# Substitutions in a minibinder against bacterial thymidylate kinase

The target is a bacterial thymidylate kinase.

Target sequence: MIRFISFEGGDGSGKTTQLKLLESHLASQGEAYRSTREPGGTSLGRMLRKVLLEVGKKEISSPTELFLYLADRAQHVREIIGPALERGMLVLCDRFSDSTLAYQGYGRGIDLDLLRRLNQLASRGINPDLTFLLDCPVEVGLARIREQLKSIGPTDKSAKNEGRTGQDRFEQEEMEFHERVRRGFLELAHLEPGRFCVLDASRPVRQVHDQIKELVDRRLRER

Starting minibinder: MFRITPTQMHLLFDNDGDPEAMELFLEALARNFFSGDISADAFAGLSPEEQERARELLRKVKDGEISPEERDELMRLVFKAQSR

All structures and binding outcomes described here come from computation, and none has been measured.

1. The first variant changes binder Asn32 to Lys and Asp37 to Glu, and its predicted affinity is higher than that of the starting design. In helix 2, Asn32 hydrogen-bonds to target Glu54 and the Val55 backbone, whereas Lys32 forms a salt bridge with Glu54 and rests against Val55. Loop residue 37 loses a marginal contact with target Lys57, and binder Glu20 gains a salt bridge to target Arg46. The charge pair at position 32 is a plausible cause, although the substitutions are not tested separately. This variant becomes the working design.

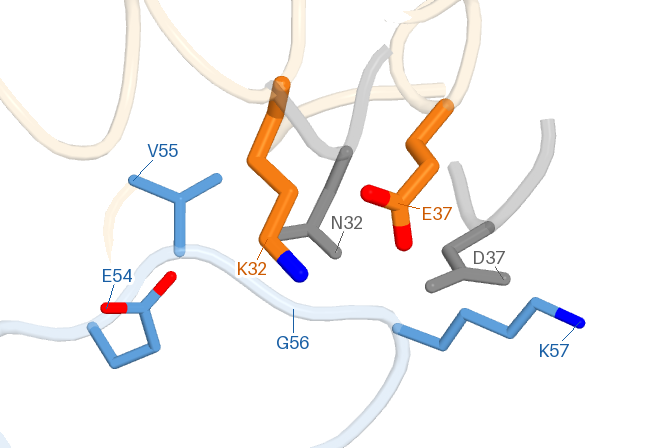
Asn32 to Lys and Asp37 to Glu near target Glu54, Val55 and Lys57, with old side chains gray, new ones orange and target residues blue. The close-ups each come from a single predicted structure, whose polar contacts are dashed; a bond that most other predictions lack is treated as absent in the text.

2. According to the prediction, the Lys32 to Met variant binds far worse than the working design. Methionine lies against target Val55 and Gly56 but cannot pair with Glu54. Both lysine and the original asparagine offer that carboxylate a polar partner, which nonpolar contact apparently cannot replace. Lys32 stays.

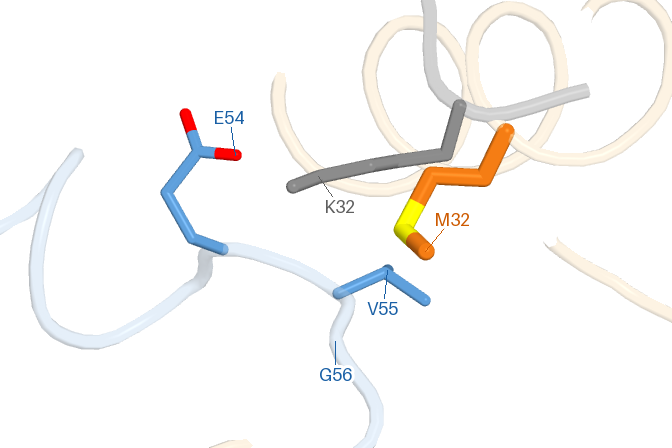
Lys32 to Met beside target Glu54, Val55 and Gly56.

3. For Phe2 to Met with Lys32 to Pro, predicted binding is sharply down. Met2, in the N-terminal loop, only grazes target Val55, which Phe2 covers. Pro32 gives up the salt bridge to target Glu54 and may distort helix 2, where Ala28 also loses contact with Val55. Either substitution could contribute, and neither is kept.

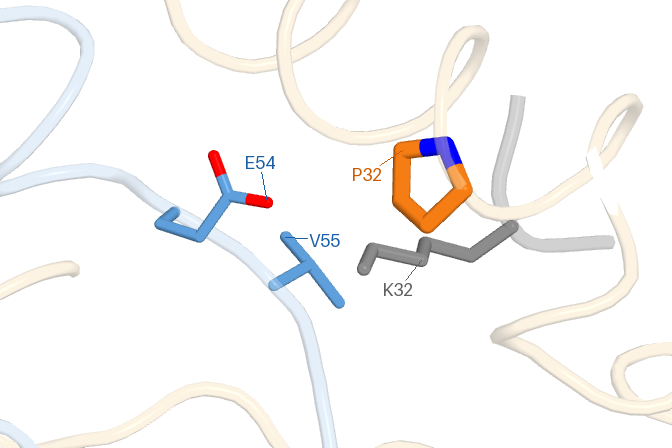
Lys32 to Pro beside target Glu54 and Val55.

4. The binder bearing Leu24 to Glu outperforms the working design in the prediction. This helix 2 leucine sits against target Lys50 and Leu53. Glutamate keeps the Lys50 contact and adds a salt bridge to Arg49, so an acid seems to suit this basic stretch of target helix. Elsewhere, Lys32 gains a hydrogen bond to the target Val55 backbone, while Glu20 loses its bridge to target Arg46. Glu24 is carried forward.

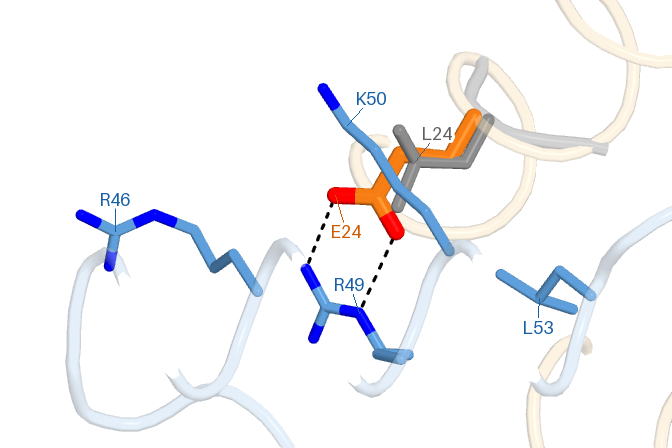
Leu24 to Glu among target Arg46, Arg49, Lys50 and Leu53.

5. Following Phe79 to Arg and Lys80 to Phe, both in helix 4, the modelled complex shows impaired binding. Phe79 contacts target Leu149 and Ile152, but arginine retains only Leu149. Lys80 has no stable partner, and its replacement merely brushes target Asn161. Placing a charge against a hydrophobic surface may account for part of the loss. The working design is unchanged.

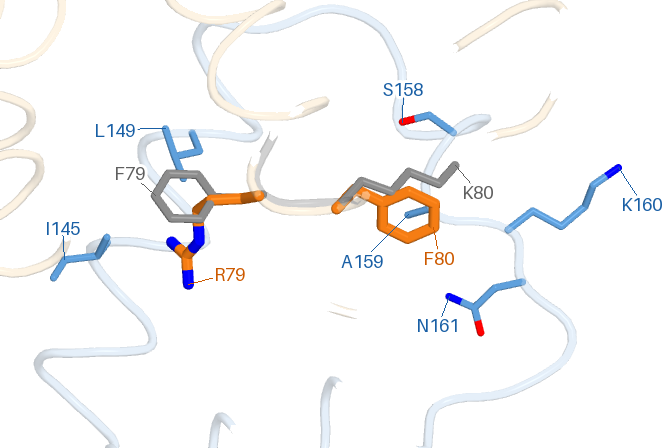
Phe79 to Arg and Lys80 to Phe near target Leu149 and Asn161, with the old binder laid onto the new pose.

6. The variant with Leu12 to Glu and Asp72 to Ala is expected to bind much more weakly. No reliable bound arrangement emerges, so the new contacts are unknown. In the working design, Leu12 in helix 1 lies against target Leu53, while Asp72 in helix 4 makes no lasting contact. A charge at the hydrophobic position 12 is the likelier problem, though this remains an inference. Both substitutions are discarded.

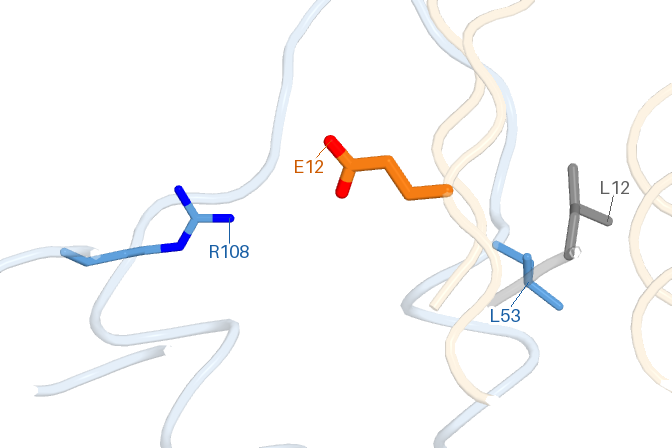
Leu12 to Glu near target Leu53 and Arg108, with the variant laid onto the earlier design's pose.

7. With Ala28 to Ser, predicted affinity is higher than that of the working design. The helix 2 alanine simply touches target Glu54. Serine keeps that contact, also meets Val55, and hydrogen-bonds to both Glu54 and the Val55 backbone. Nearby Lys32 also settles against these two residues. The small hydroxyl probably helps by satisfying polar groups on this loop with little added bulk. Ser28 joins the working design.

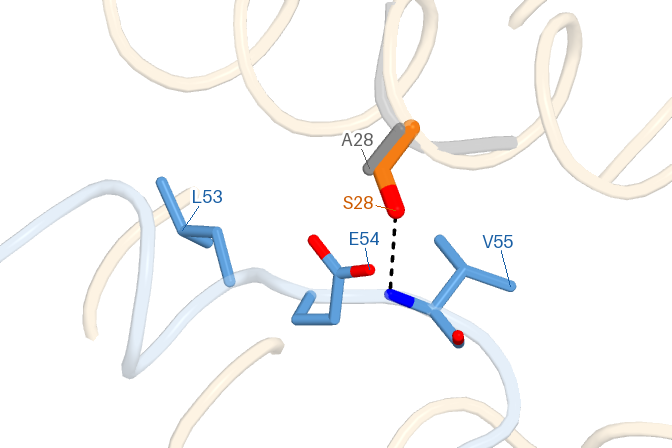
Ala28 to Ser beside target Leu53, Glu54 and Val55.

8. According to the prediction, the variant with Asp18 to Trp and Glu24 to Asp binds worse. Trp18, in the loop before helix 2, lies against target Arg37 but cannot form the salt bridge that aspartate does. Asp24 keeps the Lys50 contact yet loses target Arg49 and Leu53, presumably because it is shorter. Binder Asn15 also shifts its hydrogen bond from target Thr16 to Asp94. The loss cannot be assigned to either broken salt bridge alone, and both original residues stay.

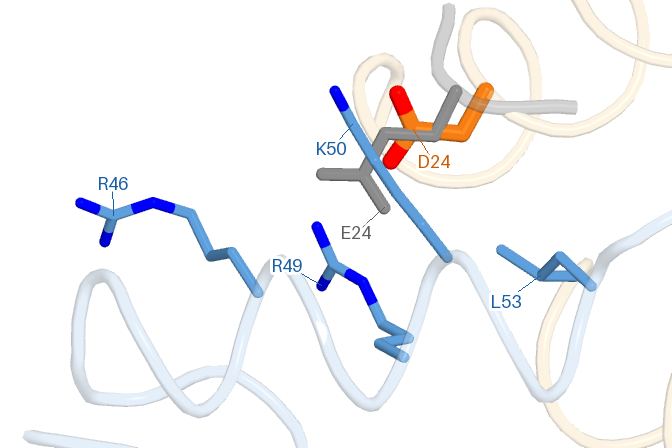
Glu24 to Asp among target Arg46, Arg49, Lys50 and Leu53.

9. For Phe79 to Met, predicted binding is essentially flat. Both side chains rest on target Leu149, suggesting that hydrophobic contact is sufficient here and an aromatic ring is optional. The working design keeps Phe79.

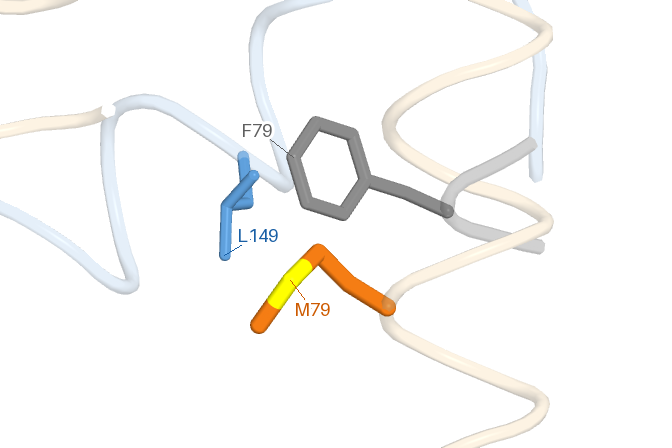
Phe79 to Met beside target Leu149.

10. The binder bearing Leu29 to Trp and Met75 to Gln is predicted to underperform the working design. Trp29 in helix 2 contacts target Val55, as leucine does. Gln75 in helix 4 gains a contact with target Ile152, and binder Phe13 gains one with target Gln148. These contacts do not explain the decline, although either substitution might disturb the binder's own packing. Neither is retained.

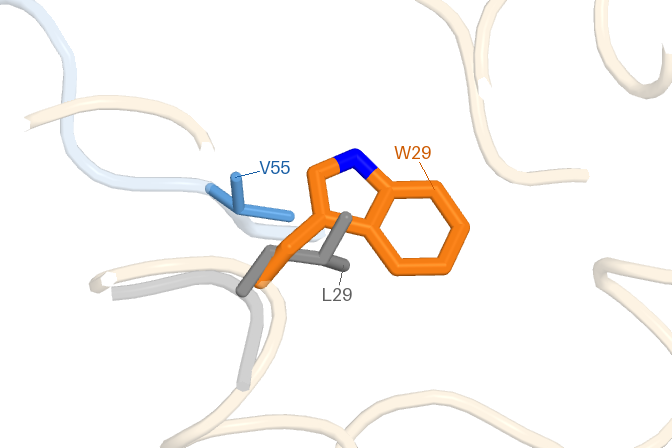
Leu29 to Trp beside target Val55.

11. Following Phe25 to Pro, the computed binding is severely impaired. Phe25 reaches from helix 2 to target Val55, whereas the proline variant cannot be placed on the target with confidence. Proline removes a large hydrophobic side chain and a backbone hydrogen-bond donor within the helix, and either loss could matter. Phe25 stays.

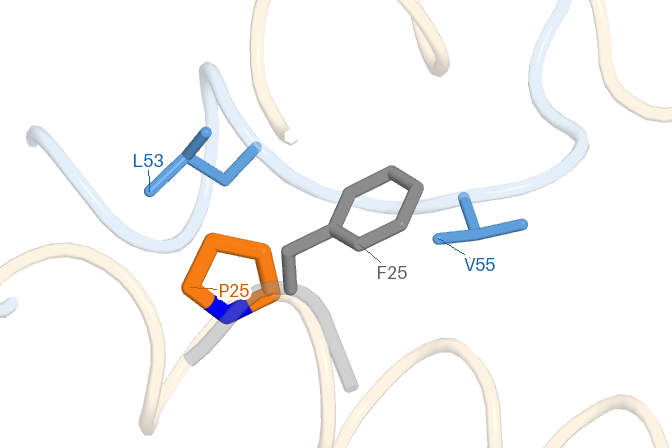
Phe25 to Pro near target Leu53 and Val55, with the variant laid onto the earlier design's pose.

12. The variant with Phe25 to Ala and Lys80 to Ile is expected to bind far less well. Ala25 scarcely reaches target Leu53 and Val55, and binder Ser28 and Ile38 also lose their packing against Val55. Ile80 gains a contact with target Ala159, but binder Glu20 loses a bridge to target Arg37, and binder Glu50 approaches the like-charged target Asp156. Because alanine favors helices, the two results at position 25 together suggest that the bulk of phenylalanine matters, although Ile80 may share responsibility here. The variant is set aside.

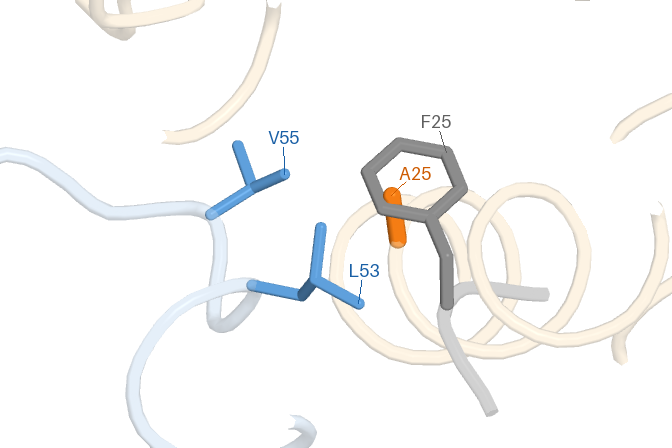
Phe25 to Ala near target Leu53 and Val55.

13. With Met1 to Gln and Asp72 to Leu, predicted affinity is higher. The N-terminal Gln1 makes only a glancing contact with target Lys57. Leu72 settles against target Ile152, a nonpolar partner that aspartate hardly reaches. Binder Lys80 also gains a salt bridge to target Asp156, and binder Gln8 a hydrogen bond to the target Leu52 backbone. Closer seating of helix 4 is one possible explanation, but neither substitution is isolated. Both enter the working design.

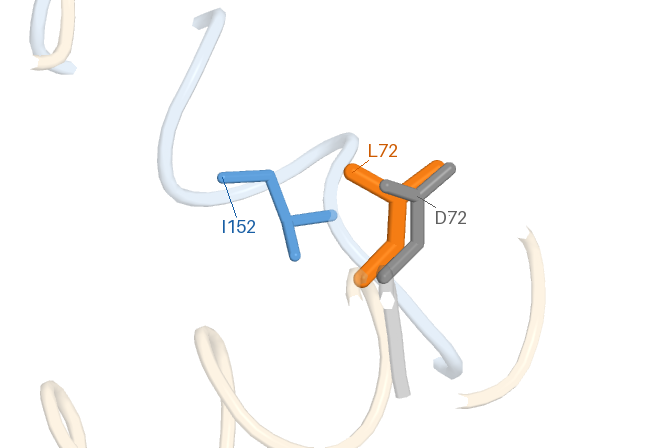
Asp72 to Leu beside target Ile152.

14. According to the prediction, the Ile38 to Val variant binds about as well as the working design. The shorter side chain, in the loop after helix 2, nearly loses contact with target Val55, so this contact appears to contribute little. Ile38 is retained.

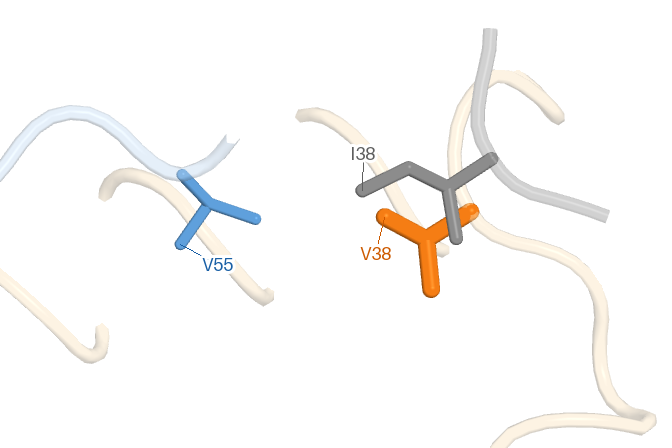
Ile38 to Val beside target Val55.

15. For Phe13 to Leu with Leu72 to Met, predicted binding is about level. Leu13 in helix 1 keeps the contact with target Ile145 but not Leu149. Met72 no longer holds target Ile152, and the bridge from Lys80 to target Asp156 disappears. These contacts seem dispensable in this combination, which leaves the cause of the gain in variant 13 uncertain. Neither substitution is adopted.

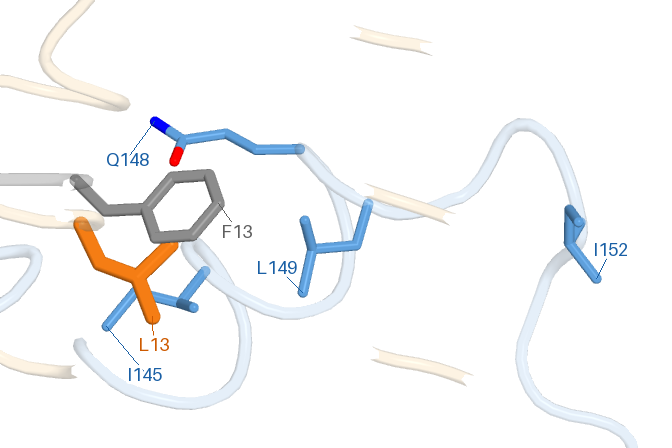
Phe13 to Leu among target Ile145, Gln148, Leu149 and Ile152.

The best design overall is variant 13, which carries Met1 to Gln, Leu24 to Glu, Ala28 to Ser, Asn32 to Lys, Asp37 to Glu and Asp72 to Leu. It is predicted to bind far better than the starting design, and its interface is modelled with confidence.

Final minibinder: QFRITPTQMHLLFDNDGDPEAMEEFLESLARKFFSGEISADAFAGLSPEEQERARELLRKVKDGEISPEERLELMRLVFKAQSR

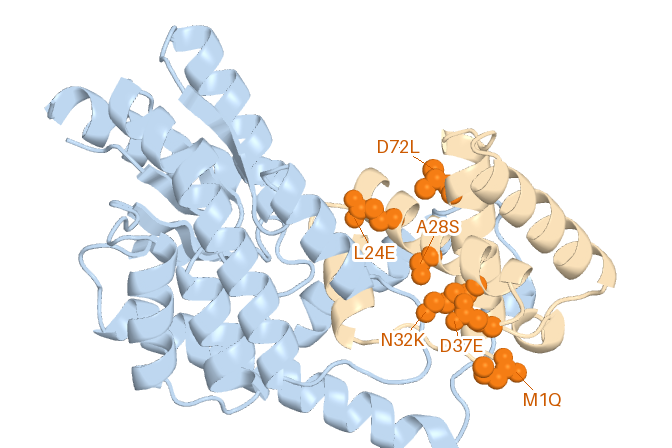
The whole final complex, with the target pale blue, the binder pale orange and side chains that differ from the start shown as orange spheres.

The predictions favor a binder that meets target Leu53, Glu54 and Val55 with both hydrophobic and polar groups. This means a large nonpolar residue at binder position 25, probably supported by Leu12, a small hydrogen-bonding residue at 28, and lysine at 32 to pair with Glu54. Target Arg37 and Arg49 appear to suit acidic partners, supplied by binder Asp18, Glu20 and the long side chain of Glu24.

The target surface formed by Ile145, Leu149 and Ile152 accepts nonpolar residues at binder positions 13, 72 and 79, with some latitude in shape. Binder Thr7, Gln8, His10 and Asp14 add polar contacts with target Glu65 and Arg108, the backbone of residues 52 to 54, Asp11, and Lys15 and Arg95, respectively, but their importance is untested.

The predictions disfavor proline in helix 2 and the loss of a polar partner for target Glu54. With less certainty, since these changes come in pairs, they also disfavor a small residue at binder position 25, charges at 12 or 79, and shortening or removing the acids that reach the target's arginines.